# Fitting a nanobody to a bacterial glutaredoxin

A tyrosine sits within the Cys-Pro-Tyr-Cys motif of our target, a bacterial glutaredoxin, and the starting nanobody rests against it. Every structure here is computed, and each outcome reflects a model's rating of the predicted interface rather than a measurement.

Target sequence: MPQVKVYTTAYCPYCVRAKSLLTNKGVPFDEINLEGKHQELLDLKEKTGMRTVPQIFVGDHFVGGFQELSAINQSGELDRLLNQD

Starting nanobody: QVQLVESGGGSVQAGGSLRLSCAASGKTFSIKWWGWFRQAPGKEREGVAALFVGDGSTYYADSVKGRFTVSLDNAKNTVYLQMNSLKPEDTALYYCAAGDEEEGGSFIEEFYDYWGQGTQVTVSA

The two are predicted to dock like this:
């Protein structure tokens, strides 16, 4: 199973929802909290084109934010990504 | 576009209260988040309070929790910051911010699209 990463900050309701989705699905993940880490947020934005959090990766695949994670979970694509290893 | 205008700043003694207002004009229907930030001389600007329009949830920095209250009058496109039990450490230029993205907001300045010019709050000992 590939490494799942969730980039977050404090005071982020959609970060809570993304983590809850993964936890309820039984998917382990690494949370990378960028609160107070301005340069790291800018670096992440440059890498992904997305300025906000959460940002979710499955292995090297960029999923996006919560709305994208929720959509691929409902479609079954998240399960496919998680089983590709 | 959205324009934001803050008002209500001023000088008070420690223990006093002030109410800041931030009126929005323009394409205000797009606003998903309101935020209040402040910048003291020589310090970085920091988040103080935020409000998510979708469900009315509010968020506060630990330093102001229990003393400050953010609220929204959606009919007037105006957000307020009620500041009670003010301390000299609350002295700062206070900024109103608004953002169009639902997964934005919080106390991250880059998540906000529109900013006011700021209103000065000075709290004397």
């Amino acid at each position: 199973m590939p490494q799942v990463k969730v980039y977050t900050t404090a005071y982020c309701p959609y970060c809570v929802r993304a983590k809850s989705l993964l936890t309820n699905k039984g998917v382990p993940f690494d949370e990378i909290n960028l609160e107070g880490k301005h340069q790291e947020l800018l670096d992440l934005k440059e890498k992904t084109g997305m300025r906000t959090v959460p940002q979710i990766f499955v292995g090297d695949h960029f999923v996006g934010g919560f709305q994208e994670l929720s959509a691929i979970n409902q479609s079954g694509e998240l399960d496919r990504l998680l089983n590709q290893d | 576009q959205v324009q934001l205008v803050e008002s209500g700043g001023g000088s008070v003694q420690a223990g006093g209260s002030l109410r800041l207002s931030c009126a929005a004009s323009g394409k205000t229907f797009s606003i998903k988040w309101w935020g209040w930030f402040r910048q003291a001389p020589g310090k970085e600007r920091e988040g103080v309070a935020a409000l998510f329009v979708g469900d009315g949830s509010t968020y506060y920095a630990d330093s102001v929790k229990g003393r400050f209250t953010v609220s929204l009058d959606n009919a007037k496109n105006t957000v307020y910051l009620q500041m009670n039990s003010l301390k000299p450490e609350d002295t700062a230029l206070y900024y109103c911010a608004a953002g169009d993205e639902e997964e934005g907001g919080s106390f991250i300045e880059e998540f906000y699209d529109y900013w006011g010019q700021g209103t000065q709050v000075t709290v004397s000992a």

Residues are numbered sequentially along each chain, not by an antibody scheme. Mutations are always in the nanobody, and each design is made from and compared with the incumbent, the best so far.

## CDR3 across the site

What happens with tryptophan in place of Phe107, which lies against the target's Tyr11? The design is expected to be a weaker binder. Tryptophan still meets Tyr11, and the binder's Ser106 gains a hydrogen bond to that residue's backbone. The contacts leave the loss unexplained, though the larger ring may fit less comfortably.

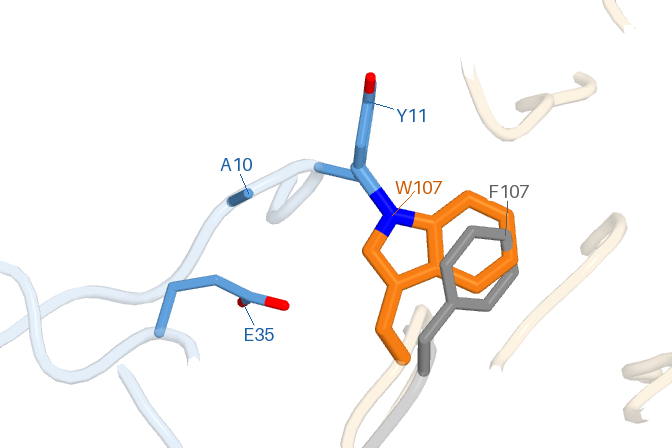
Tryptophan in place of Phe107 near the target's Tyr11, with the old side chain gray, the new one orange and target residues blue. Throughout, dashed lines are the polar contacts of just the one model drawn; the description keeps to bonds found in a majority of the models.

Glu103 touches the target's Tyr14 and Phe66 and hydrogen-bonds to the backbone of Phe66 and Gln67, despite the like charge of Glu68 nearby. How does tyrosine fare in its place? Computed binding goes down sharply, and the model cannot place the nanobody reliably. A bulky ring probably cannot reproduce the carboxylate's backbone bonds.

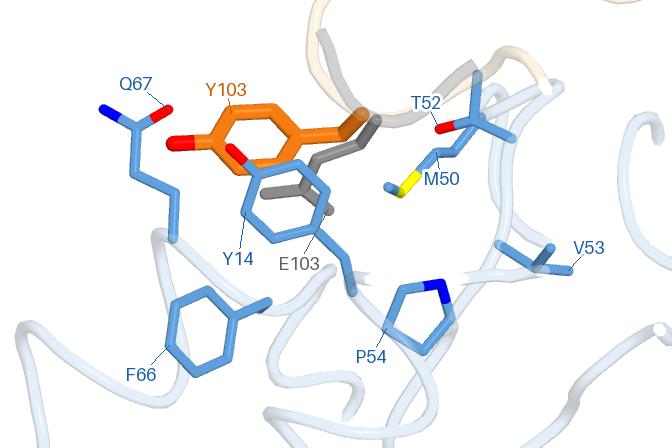
Tyrosine in place of Glu103, with the target's Tyr14, Phe66 and Gln67.

What about leucine in place of Glu110, which touches and hydrogen-bonds to the target's His38 while its backbone bonds to Arg51? The mutation is predicted to be helpful and enters the incumbent. Leucine keeps the backbone bond and trades His38 for the target's Leu41 and Arg51. A nonpolar side chain likely suits Leu41 and the arginine's hydrocarbon stem.

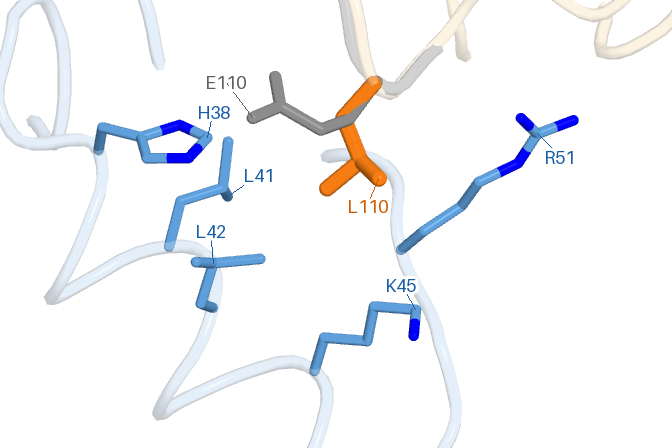
Leucine in place of Glu110, with the target's His38, Leu41 and Arg51.

Gly104 only grazes the target's Thr52, so what does alanine do in its place? Computed binding goes up, and alanine stays. It merely brushes the target's Tyr11, Cys12, Pro13 and Val53, but the binder's Glu103 and Ser106 gain backbone-to-backbone hydrogen bonds with Val53 and Tyr11, respectively. Alanine may settle the loop into a favorable shape, even though some contacts go, including Glu101's salt bridge to the target's Arg51.

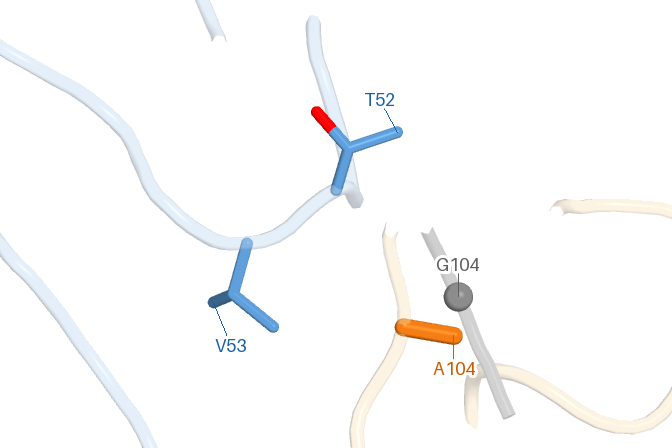
Alanine in place of Gly104, with the target's Thr52 and Val53.

## The flanks of the interface

Ser106 now bonds to the backbone of the target's Tyr11, and Leu110 lies against its Leu41 and Arg51. What follows from aspartate in place of Ser106 with lysine in place of Leu110? The pair is predicted to be very damaging, leaving no trustworthy pose. Lysine might be repelled by Arg51, or aspartate costly to shield from water, but their effects cannot be separated.

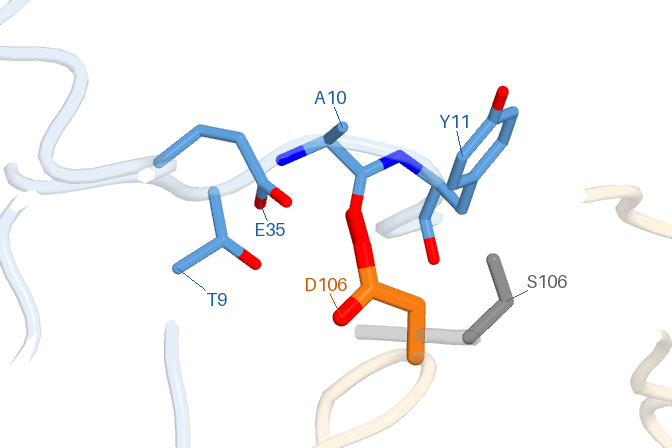
Aspartate in place of Ser106, with the target's Thr9, Ala10, Tyr11 and Glu35.

How does the target's Tyr11 receive aspartate in place of its neighbor, the binder's Phe107? This design is expected to be a far weaker binder. Its position on the target becomes uncertain, plausibly because a small, charged group cannot replace a broad nonpolar contact.

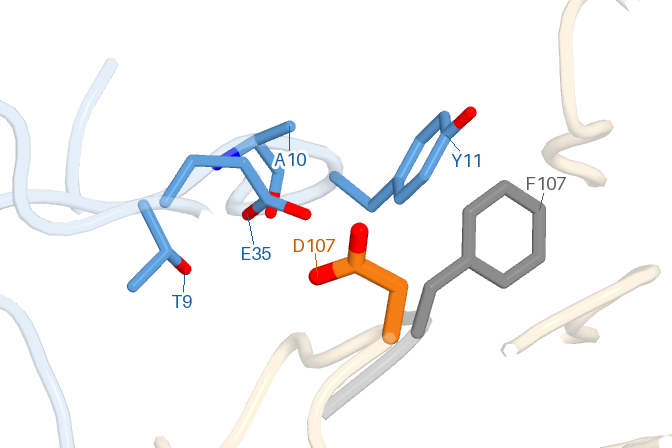
Aspartate in place of Phe107, with the target's Tyr11 and Glu35.

Gly54, in CDR2, has no lasting contact with the target, while Ser106 has its backbone bond to Tyr11. What comes of leucine in place of Gly54 with alanine in place of Ser106? Together they are predicted to be advantageous, and both are kept. Leucine skims the target's Tyr14, alanine retains the bond and nestles against Tyr11, and Glu101 regains its salt bridge. The binder's Glu103 also shifts its backbone bond from the target's Val53 to Thr52. Added nonpolar contact may help, but neither mutation can be credited alone.

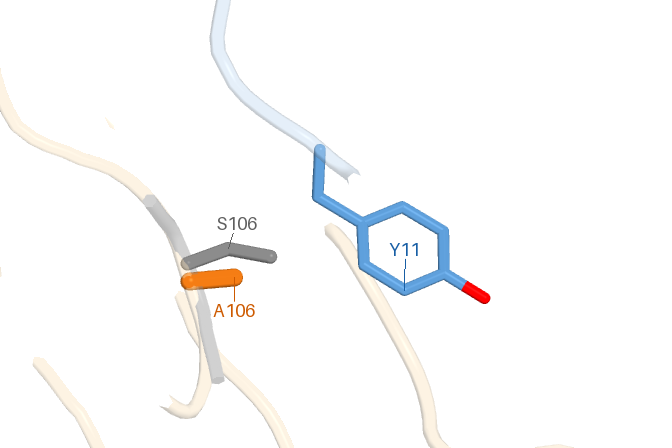
Alanine in place of Ser106, with the target's Tyr11.

## The surface around Tyr14

Does length matter when aspartate stands in place of Glu103, which touches the target's Tyr14, Gly65 and Phe66 and bonds to the backbone of Phe66 and Gln67? Computed binding goes down steeply. Aspartate touches the target's Tyr14 and Thr52 and pairs backbones with Val53, but loses the bonds to Phe66 and Gln67. One carbon shorter, it probably cannot reach them.

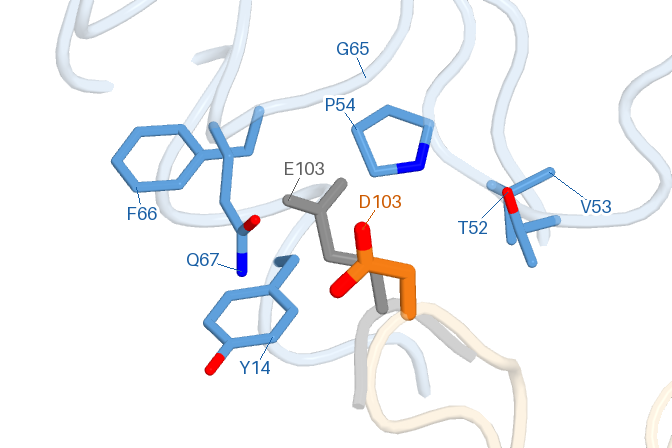
Aspartate in place of Glu103, with the target's Tyr14, Thr52, Phe66 and Gln67.

Next door, Glu102 touches and hydrogen-bonds to the target's Tyr14. What does leucine do in its place? The design is expected to be a stronger binder and becomes the incumbent. Leucine rests on Tyr14 without the hydrogen bond, and Glu103's backbone bond returns to the target's Val53. Removing a charge from a run of three glutamates may be the benefit.

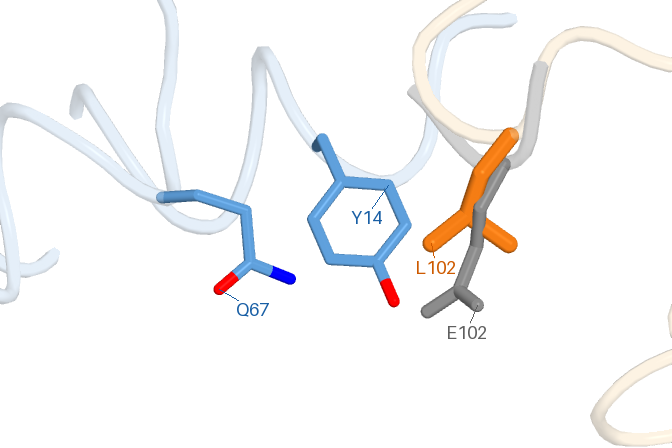
Leucine in place of Glu102, with the target's Tyr14 and Gln67.

With that new neighbor, how does aspartate fare in place of Glu103, which still bonds to the backbone of the target's Val53, Phe66 and Gln67? It is again predicted to be very harmful. Aspartate touches Tyr14 and Thr52 on the target but makes none of those bonds, which again suggests that reach matters.

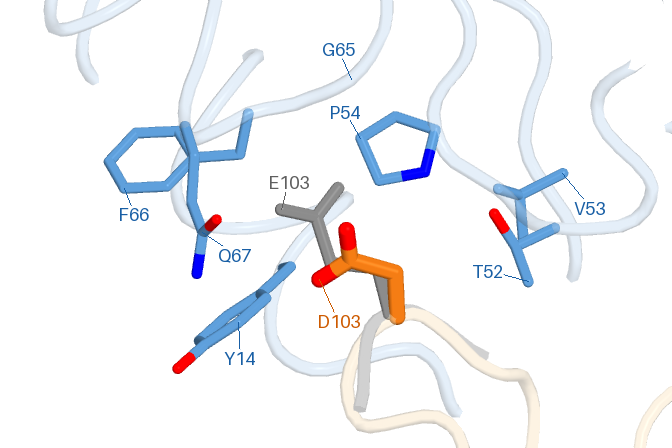
Aspartate in place of Glu103, with the target's Tyr14, Val53, Phe66 and Gln67.

## Around Tyr11 and Pro13

What about glutamate in place of Phe107, still resting on the target's Tyr11? Computed binding goes down a long way, and no convincing arrangement emerges. As with aspartate, a negative charge seems a poor substitute for nonpolar surface here.

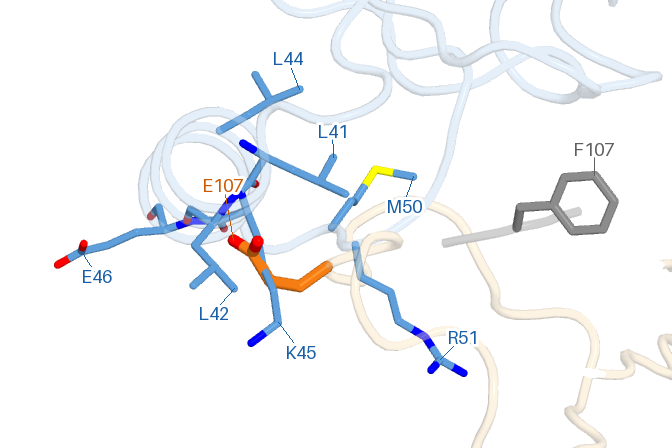
Glutamate in place of Phe107, laid onto the incumbent's pose, with the target's Leu41, Lys45 and Arg51.

Phe107 leans on the target's Tyr11, while Tyr112 scarcely reaches its Arg51. What results from isoleucine in place of Phe107 with valine in place of Tyr112? The combination is predicted to be highly damaging, with no dependable pose. Both side chains branch close to the backbone and might distort CDR3, but either or both could be responsible.

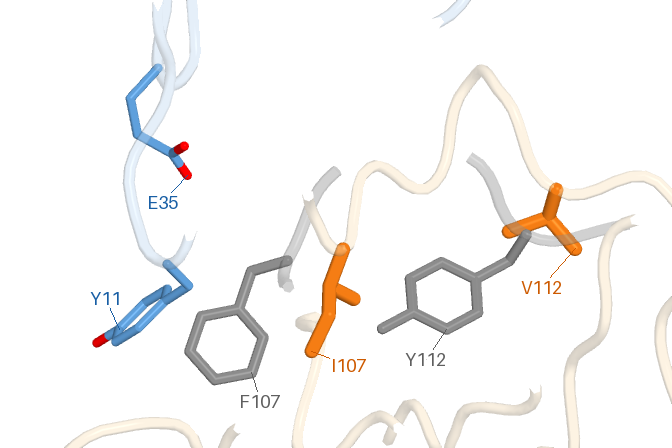
Isoleucine in place of Phe107 and valine in place of Tyr112, with the target's Tyr11 and Glu35.

Ala106 touches the target's Tyr11 and bonds to its backbone, so how does threonine do in its place? The design is expected to be a much weaker binder. Threonine keeps both contacts and even adds a hydrogen bond to Tyr11's backbone. However, the binder's Glu103 loses its bond to the target's Val53, and its Phe52 leaves the target's Pro13, suggesting that the branched side chain nudges the interface out of alignment.

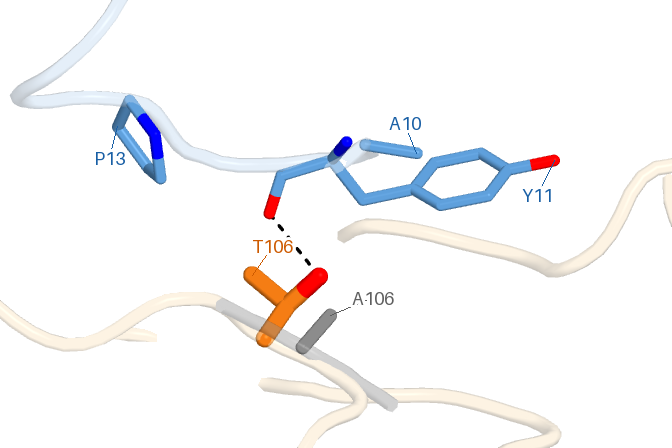
Threonine in place of Ala106, with the target's Ala10, Tyr11 and Pro13.

In CDR2, Phe52 covers the target's Pro13 and Tyr14. What changes with tryptophan in its place? The mutation is predicted to be harmful. Tryptophan touches the same two residues, so the contacts offer no clear explanation.

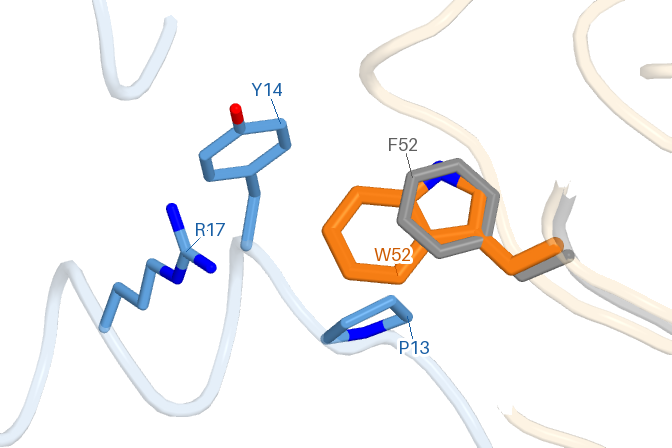
Tryptophan in place of Phe52, with the target's Pro13, Tyr14 and Arg17.

## Against the two tyrosines

What is the effect of alanine in place of Leu102, which lies on the target's Tyr14? It is predicted to be harmless, with no real gain, so leucine stays. Alanine hardly touches Tyr14, and Glu101's salt bridge disappears, while the binder's Ala104 gains a backbone bond to the target's Val53. The earlier gain at position 102 may therefore owe more to losing glutamate than to leucine's bulk.

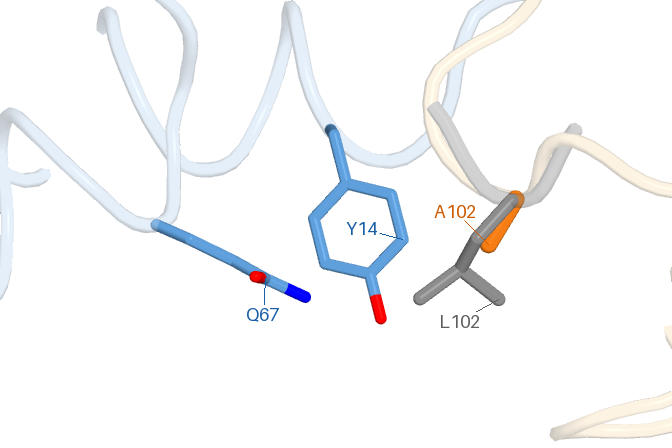
Alanine in place of Leu102, with the target's Tyr14 and Gln67.

And how does leucine serve in place of Phe107, against the target's Tyr11? It is predicted to be tolerated, with binding about level, and the incumbent stands. Leucine still meets Tyr11, while the binder's Ile108 takes over from Leu110 in touching the target's Leu41. Moderate nonpolar bulk appears sufficient, even without a ring.

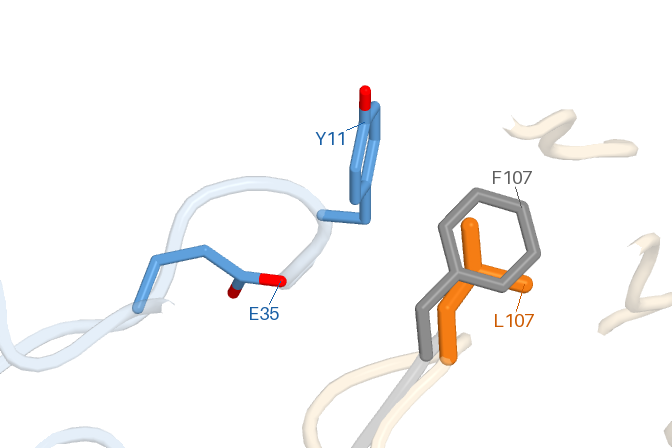
Leucine in place of Phe107, with the target's Tyr11 and Glu35.

## What the target wants

The best design carries Leu54, Leu102, Ala104, Ala106 and Leu110. It has a confidently modelled interface and is expected to be a far stronger binder than the starting nanobody.

Final nanobody: QVQLVESGGGSVQAGGSLRLSCAASGKTFSIKWWGWFRQAPGKEREGVAALFVLDGSTYYADSVKGRFTVSLDNAKNTVYLQMNSLKPEDTALYYCAAGDELEAGAFIELFYDYWGQGTQVTVSA

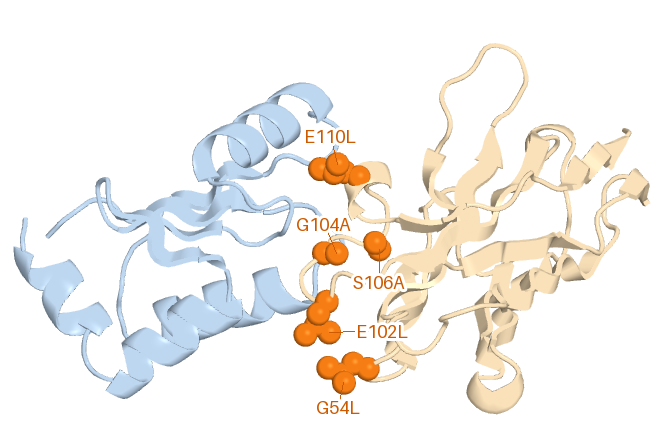
The final complex, with the target pale blue, the binder pale orange and side chains that differ from the start as orange spheres.

The predictions favor glutamate at binder position 103, long enough to bond to the backbone of the target's Phe66 and Gln67. They favor phenylalanine or leucine at 107 and a small residue at 106, both against the target's Tyr11, with alanine over glycine at 104. Leucine suits 110, beside the target's Leu41, Leu42 and Arg51, and leucine or alanine suits 102, beside its Tyr14.

The binder's Trp33 and Phe52 cover the target's Pro13, its Phe111 lies across Arg51, Thr52 and Val53, and its Glu101 and Asp113 form salt bridges with Arg51. Of these, only Phe52 is put to the test.

The predictions argue against aspartate or tyrosine at 103, acidic residues at 107, threonine at 106, and tryptophan at 52 or 107. Overall, they favor modest nonpolar side chains around one well-placed glutamate.